The target was an AsnC family transcriptional regulator from Bacillota.

Target sequence: MQPLDSIDLAIVKTLQENARSSYQDIATQVGVSRVTINERIRKLIENGVIEGFHARINAQRIGYQVTAIVGLTTVQGCEAYRTTKELQQIVEVEEVHVVTGRYDYLVKVRAQDNEDLLHILFNKIDQVYGFQRAETMMVLSSPIEKCGIDIQQILNNSQAVIKE

Starting binder sequence: MNKEELLELIRDLYRQMKKYPHPSEKMKEHLDSMLQSLFDYARDELGLPNSEIKEMFKDLIEDFPDIMKEVKKKLN

This is the structural model for those sequences.
């Protein structure tokens, strides 16, 4: 593993908590120059450690009250890229994971209400290329929804992944 | 989620399911899995007795027996 040093981890932790932190504020917190922060962030982006900067939107506050996880199975031999492409076209599909086990995909769906959920399932999910069957699990609560792995907590529990 | 919220969810699903009086086999699989998950939550997380869970699902059991087959098995 290419380890992040303590400066890199402090940057990532700070941005994970507030992506709008100015480079000067981060520099002050970390105890290095703003030029150093700028160079480190550029490299973190180039290396793919920072994948981008995005607002985290509360779906419920914009009217999407219902969440479901759909375990989807497709017919043997169908082209997965077509299934994934069609799932991508469904605006209510938030996540698609290709998985091992009983299902071929786990699909996270956000719906406005239960009427909308059933419509999405019956008229959109069921229509994707290669659809064979689906099992739908309603998400009754999401007590943990993190923006990512807690960098500070990982540092506290494992020193083997960190270059000191 | 408390019992009242769960009951409201089950009742709302019942109303929506009535809009699909002749569901396809694919639709039945979605509904079956959703309803089983709600049953499991009522029993495992809320600790409700089977008699109370049966009452919560009674309209579904009466009007959608094919879909409720697996939930009915769990009630036994």
């Amino acid at each position: 593993m290419q380890p992040l040093d303590s400066i890199d981890l402090a940057i990532v932790k700070t941005l994970q908590e507030n992506a709008r932190s100015s480079y000067q504020d981060i520099a002050t917190q970390v105890g290095v120059s703003r030029v150093t922060i700028n160079e480190r962030i550029r490299k973190l982006i180039e290396n793919g450690v920072i994948e981008g900067f995005h607002a985290r939107i509360n779906a419920q506050r914009i009217g999407y009250q219902v969440t479901a996880i759909v375990g989807l199975t497709t017919v043997q031999g169908c082209e997965a890229y077509r299934t994934t492409k069609e799932l991508q076209q469904i605006v209510e599909v938030e996540e698609v994971h290709v998985v091992t086990g009983r299902y071929d995909y786990l699909v996270k769906v956000r719906a406005q209400d239960n009427e909308d959920l059933l419509h999405i399932l019956f008229n959109k999910i069921d229509q994707v290329y290669g659809f064979q069957r689906a099992e739908t699990m309603m998400v009754l609560s999401s007590p943990i929804e993190k923006c990512g792995i807690d960098i500070q907590q990982i540092l506290n529990n494992s020193q083997a992944v960190i270059k000191e | 989620m408390n019992k009242e919220e769960l009951l409201e969810l089950i009742r709302d699903l019942y109303r929506q399911m009535k809009k699909y009086p002749h569901p396809s086999e694919k639709m039945k699989e979605h509904l079956d899995s959703m309803l089983q998950s709600l049953f499991d939550y009522a029993r495992d997380e809320l600790g409700l007795p089977n008699s109370e869970i049966k009452e919560m699902f009674k309209d579904l059991i009466e009007d959608f027996p094919d879909i409720m087959k697996e939930v009915k098995k769990k009630l036994n």

All structures and effects on binding were computed, not measured.

## Design 1: P23F

P23F replaced a proline in the loop between the binder's first two helices, where it made no lasting contact with the target. With this substitution, the binder was predicted to hold the target far more firmly. The new ring rested against target F122, probably covering a hydrophobic surface beyond proline's reach. This design became the current lead.

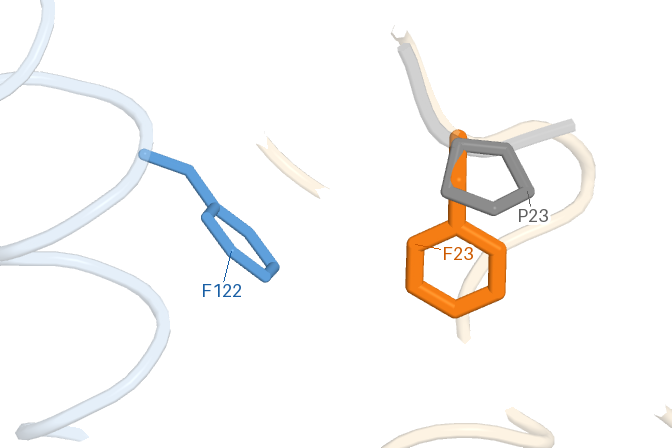
P23F beside target F122, with the old side chain in gray, the new one in orange and the target in blue. Here and below, any dashes link polar atoms that lie close in one sampled model; a bond that most other predictions lack is treated as absent in the text.

## Design 2: Y20V

In the same binder loop, Y20V replaced a tyrosine that lay against target F122. The substitution worsened predicted binding sharply. Valine kept no consistent contact, which suggested that it was too short to reach F122 from this position. Y20 was retained.

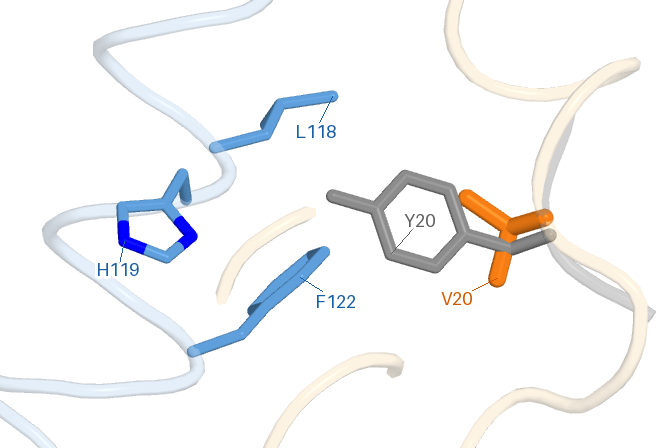
Y20V with target L118, H119 and F122.

## Design 3: S37Q

S37Q lengthened a serine on binder helix 2 that had no regular partner on the target. When it was introduced, the computed verdict for binding was impairment. Glutamine reached target M137, but binder M34 lost its packing against target L118. The longer side chain may have disturbed the seating of the helix, and the current lead kept S37.

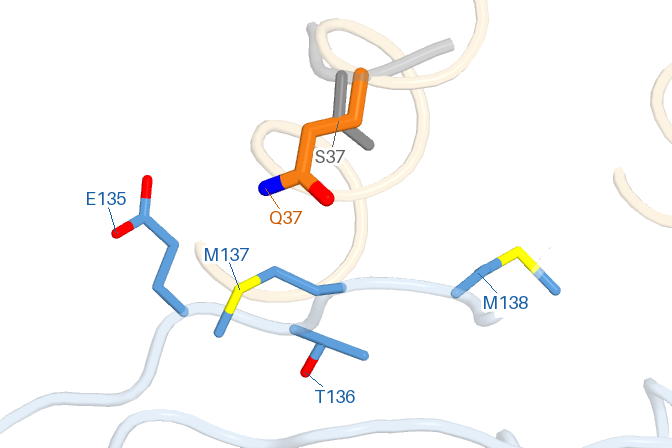
S37Q with target E135, T136, M137 and M138.

## Design 4: S33N

Here S33N was examined, at a serine on binder helix 2 that touched target E135 and hydrogen-bonded to the backbone of target T136. Predicted binding was greatly diminished. Asparagine still touched E135, but bonded to the backbone of target A134 instead. Serine's short reach seemed better matched to this strand of the target, and S33 stayed.

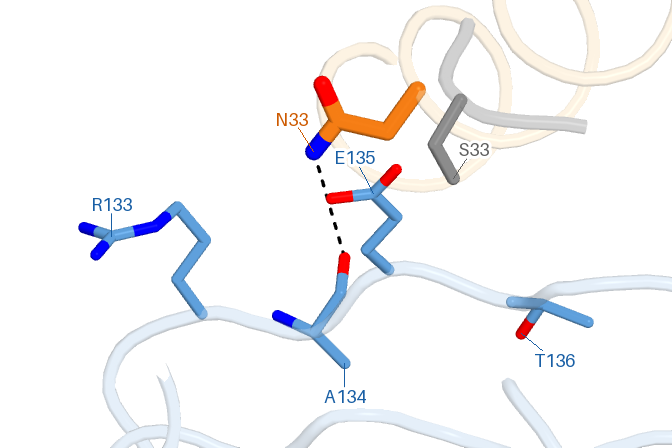
S33N with target R133, A134, E135 and T136.

## Design 5: K19E

K19E reversed the charge of a lysine on binder helix 1 that formed a salt bridge with target E115. With glutamate there, the modelled binder held the target far less firmly. The bridge disappeared, as did the contact between binder M34 and target L118. Loss of the charge pair was the likely cause, perhaps compounded by repulsion between the acids. The substitution was dropped.

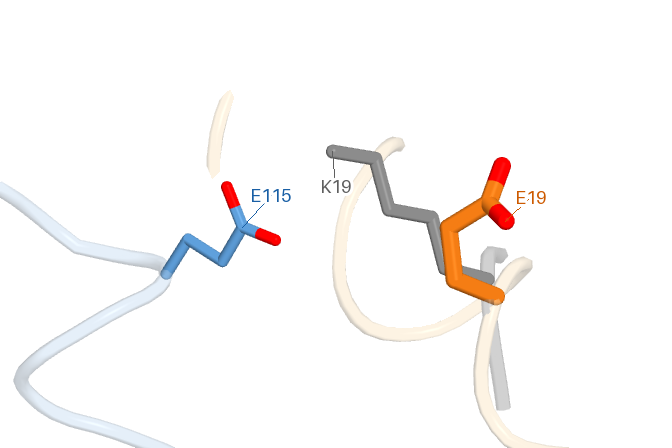
K19E with target E115.

## Design 6: Q16K

Q16K put a positive charge on binder helix 1, where glutamine had rested against target N114 and E115. The substitution made computed binding much worse. The lysine could not be placed reliably, so no new contacts were available to explain the result. The current lead kept Q16.

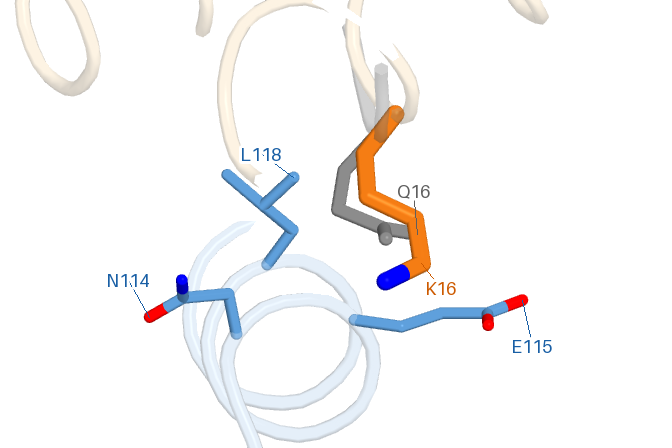
Q16K with target N114, E115 and L118.

## Design 7: L38Y

L38Y replaced a leucine on binder helix 2 that had touched target L140 at the start but had no stable contact in the current lead. Once it was introduced, the predicted verdict was improvement. Tyrosine packed against target M138 and L140, while binder S37 gained packing with M138 and a hydrogen bond to its backbone. Binder L13 shifted from target N114 to L118, and binder L9 lost contact with target M138. The benefit may have come from this wider resettling as much as from the ring itself. This design became the current lead.

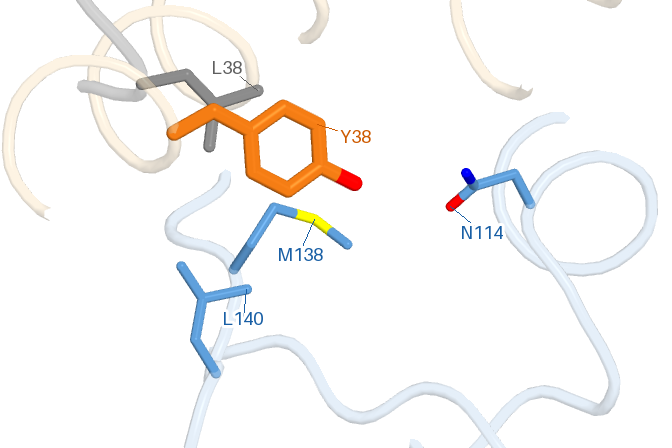
L38Y with target N114, M138 and L140.

## Design 8: L9Q

L9Q was examined on binder helix 1, where leucine only grazed target N114 and L140. Modelled binding was enhanced by it. Glutamine merely brushed N114, so the contacts did not explain the gain, although a polar group may have suited this edge of the interface. Q9 was carried forward.

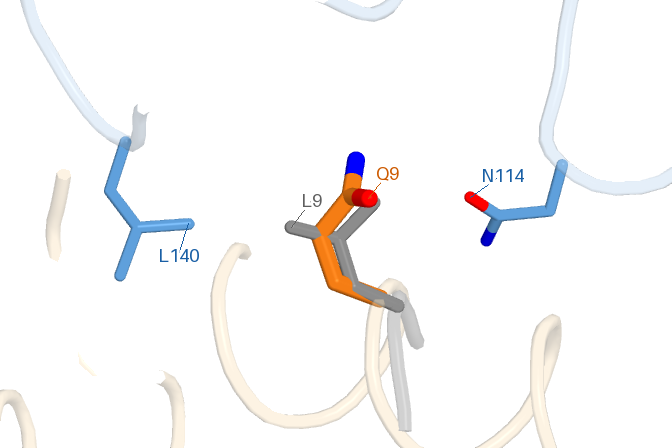
L9Q with target N114 and L140.

## Design 9: M27Q and E29D

M27Q and E29D were made together on binder helix 2, where M27 lay against target F122 and E29 formed a salt bridge with target R133. With both substitutions, the binder was predicted to hold the target more firmly. Each new residue kept its predecessor's interaction, and binder F23 regained a contact with F122 that had lapsed in the current lead. A closer fit around F122 was a possible reason, but neither substitution could be credited alone. Both were carried forward.

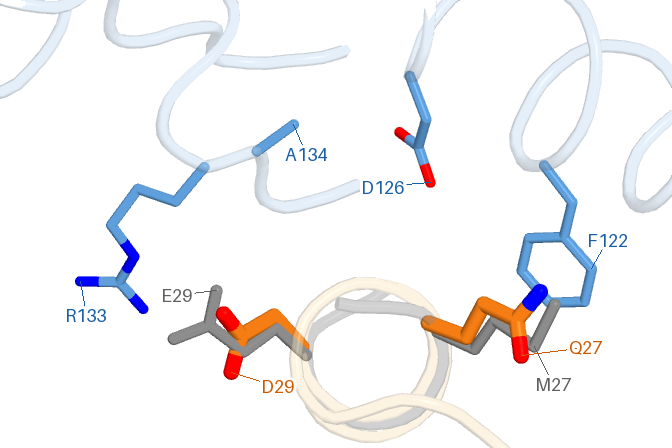
M27Q and E29D with target F122, D126, R133 and A134.

## Design 10: K19M

K19M placed a neutral side chain of similar length where the binder's lysine had paired with target E115. The substitution worsened predicted binding severely. Methionine found no lasting partner. Together with K19E, this suggested that losing the positive charge was costly even without added repulsion. K19 was retained.

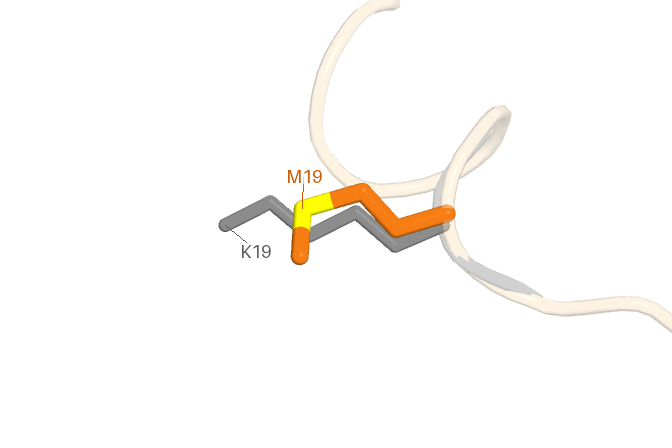
K19M, with the old binder overlaid on the new pose and no target residue near enough to draw.

## Design 11: Y38L

Y38L restored leucine at binder position 38, where tyrosine had been touching target M138 and L140. When it was introduced, the computed verdict was essentially no change. Leucine reached the same residues, binder Q9 gained a hydrogen bond to target N114, and binder S37 stopped packing against target M138. With the substitutions adopted since design 7, the ring appeared dispensable, perhaps because leucine could now cover the same patch. The current lead kept Y38.

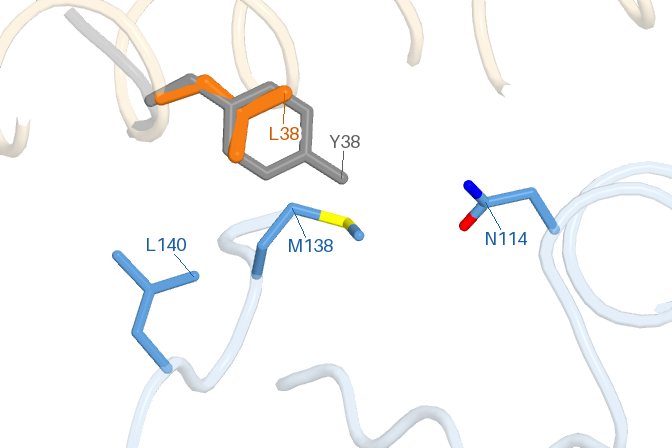
Y38L with target N114, M138 and L140.

## Design 12: K72A

Here K72A was examined, at a lysine on binder helix 4 that did not engage the target. Predicted binding was largely unaffected. Alanine made no contact either, and the site was probably too remote for its charge to matter. The substitution was not adopted.

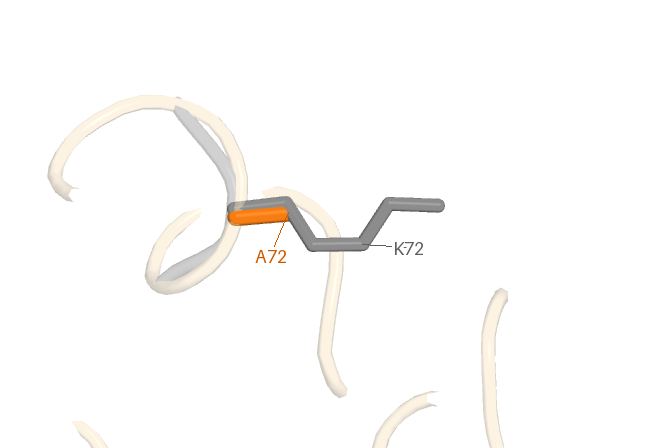
K72A, with no target residue close enough to show.

## Design 13: F39A

F39A removed a ring from binder helix 2 that had no persistent contact with the target. With alanine there, the binder was expected to hold the target about as firmly. The new residue also stayed clear, so this position apparently lay outside the interface despite adjoining binder Y38. F39 remained in the current lead.

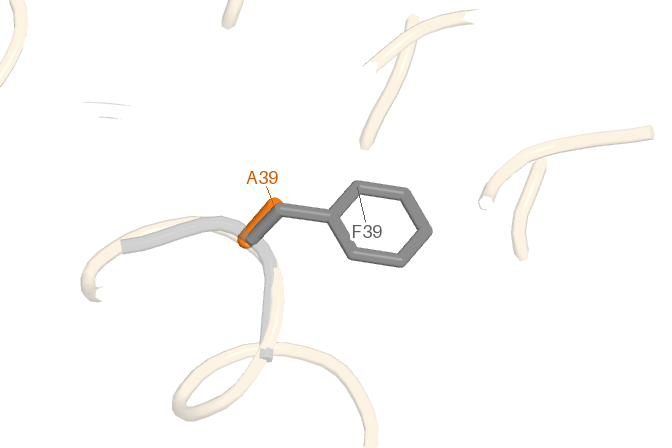
F39A, with no target residue within drawing range.

## Design 14: S37Y

S37Y enlarged the binder serine that by now sat against target M138 and hydrogen-bonded to its backbone. The substitution greatly worsened modelled binding. Tyrosine traded those interactions for packing against target M137, and the salt bridge between binder D29 and target R133 was lost. As with glutamine, extra bulk probably kept helix 2 from lying close to the target's strand. S37 was retained.

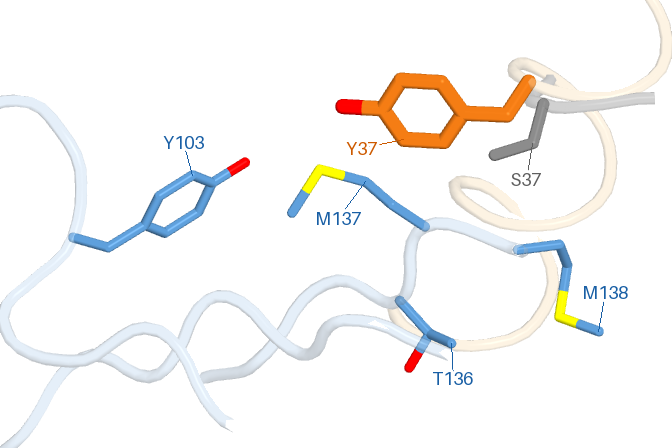
S37Y with target Y103, T136, M137 and M138.

## Design 15: Q27R

Q27R added a positive charge to binder helix 2, where glutamine leaned on target F122. Once it was introduced, the predicted verdict was little or no change. Arginine also lay against F122, as methionine had earlier, suggesting that several long side chains could supply this contact through their nonpolar stems. The current lead kept Q27.

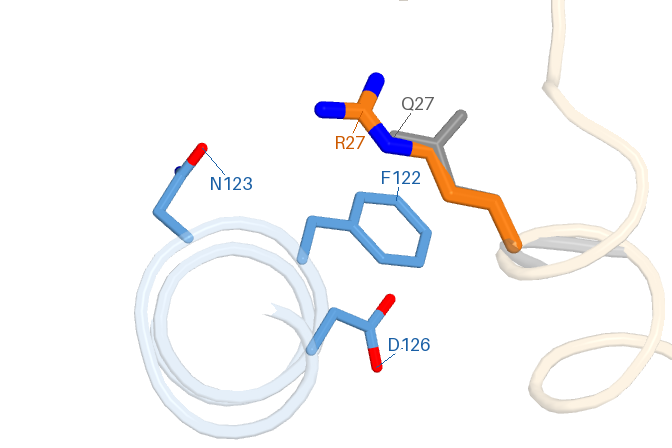
Q27R with target F122, N123 and D126.

## Design 16: M1V

M1V was examined at the binder's N terminus, where methionine touched target L140. Computed binding was essentially unaffected. Valine preserved the contact, so a smaller hydrophobic residue seemed sufficient. The substitution was not carried forward.

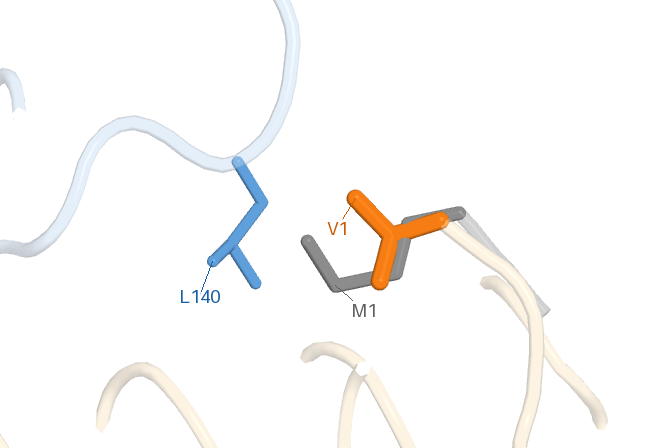
M1V with target L140.

## Design 17: S33K

S33K replaced the binder serine that nestled against target E135 and T136 and hydrogen-bonded to the T136 backbone. With lysine there, the binder was predicted to hold the target far less firmly. Lysine touched target E135, T136 and M137, and binder D29 gained packing with target R133. However, the backbone hydrogen bond was gone, and the new positive charge lay near target R102. Since asparagine had lost the same bond, its absence was the likely common cause, with repulsion a possible further cost. S33 stayed.

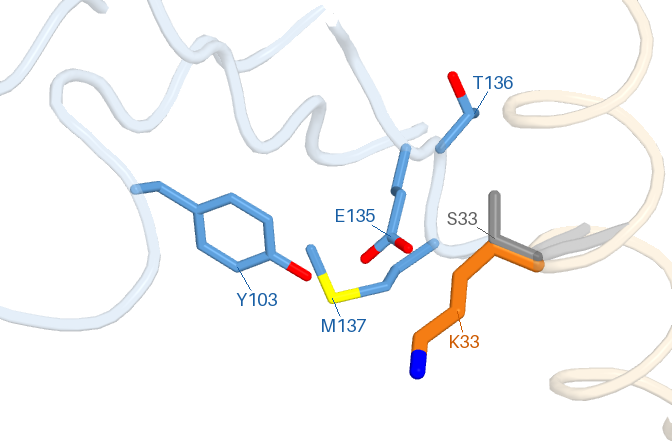
S33K with target Y103, E135, T136 and M137.

## Final design

Design 9 was the best overall. It carried L9Q, P23F, M27Q, E29D and L38Y, and was predicted to bind far better than the start, with a confidently modelled interface.

Final binder sequence: MNKEELLEQIRDLYRQMKKYPHFSEKQKDHLDSMLQSYFDYARDELGLPNSEIKEMFKDLIEDFPDIMKEVKKKLN

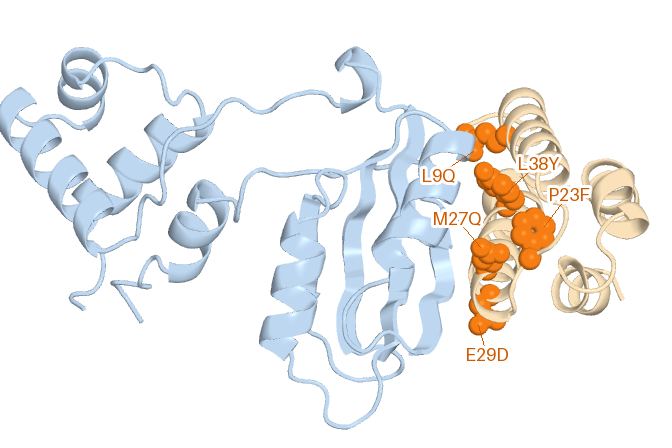
The final complex, with the target in pale blue, the binder in pale orange and side chains that differ from the start as orange spheres.

## What the target wanted from a binder

The predictions favored aromatic residues at binder positions 20 and 23 against target F122, with a long side chain of more flexible identity at 27. On binder helix 1, they favored a positive charge at 19 to pair with target E115, and glutamine over lysine at 16.

Along the target's strand, they favored small serines at binder positions 33 and 37, hydrogen-bonded to the backbones of target T136 and M138. An acid at binder position 29 paired with target R133. Tyrosine or, in the final setting, leucine at binder position 38 covered target M138 and L140, while glutamine was preferred to leucine at binder position 9. Binder H30 hydrogen-bonded to target D126 and T136, and binder M34 packed against target L118, T136 and M138. Both looked central, though neither was varied. The substitutions at binder positions 1, 39 and 72 mattered little.

The predictions argued against shrinking binder Y20, neutralizing or reversing K19, putting lysine at 16, or enlarging S33 or S37, even when the larger residue reached a new part of the target.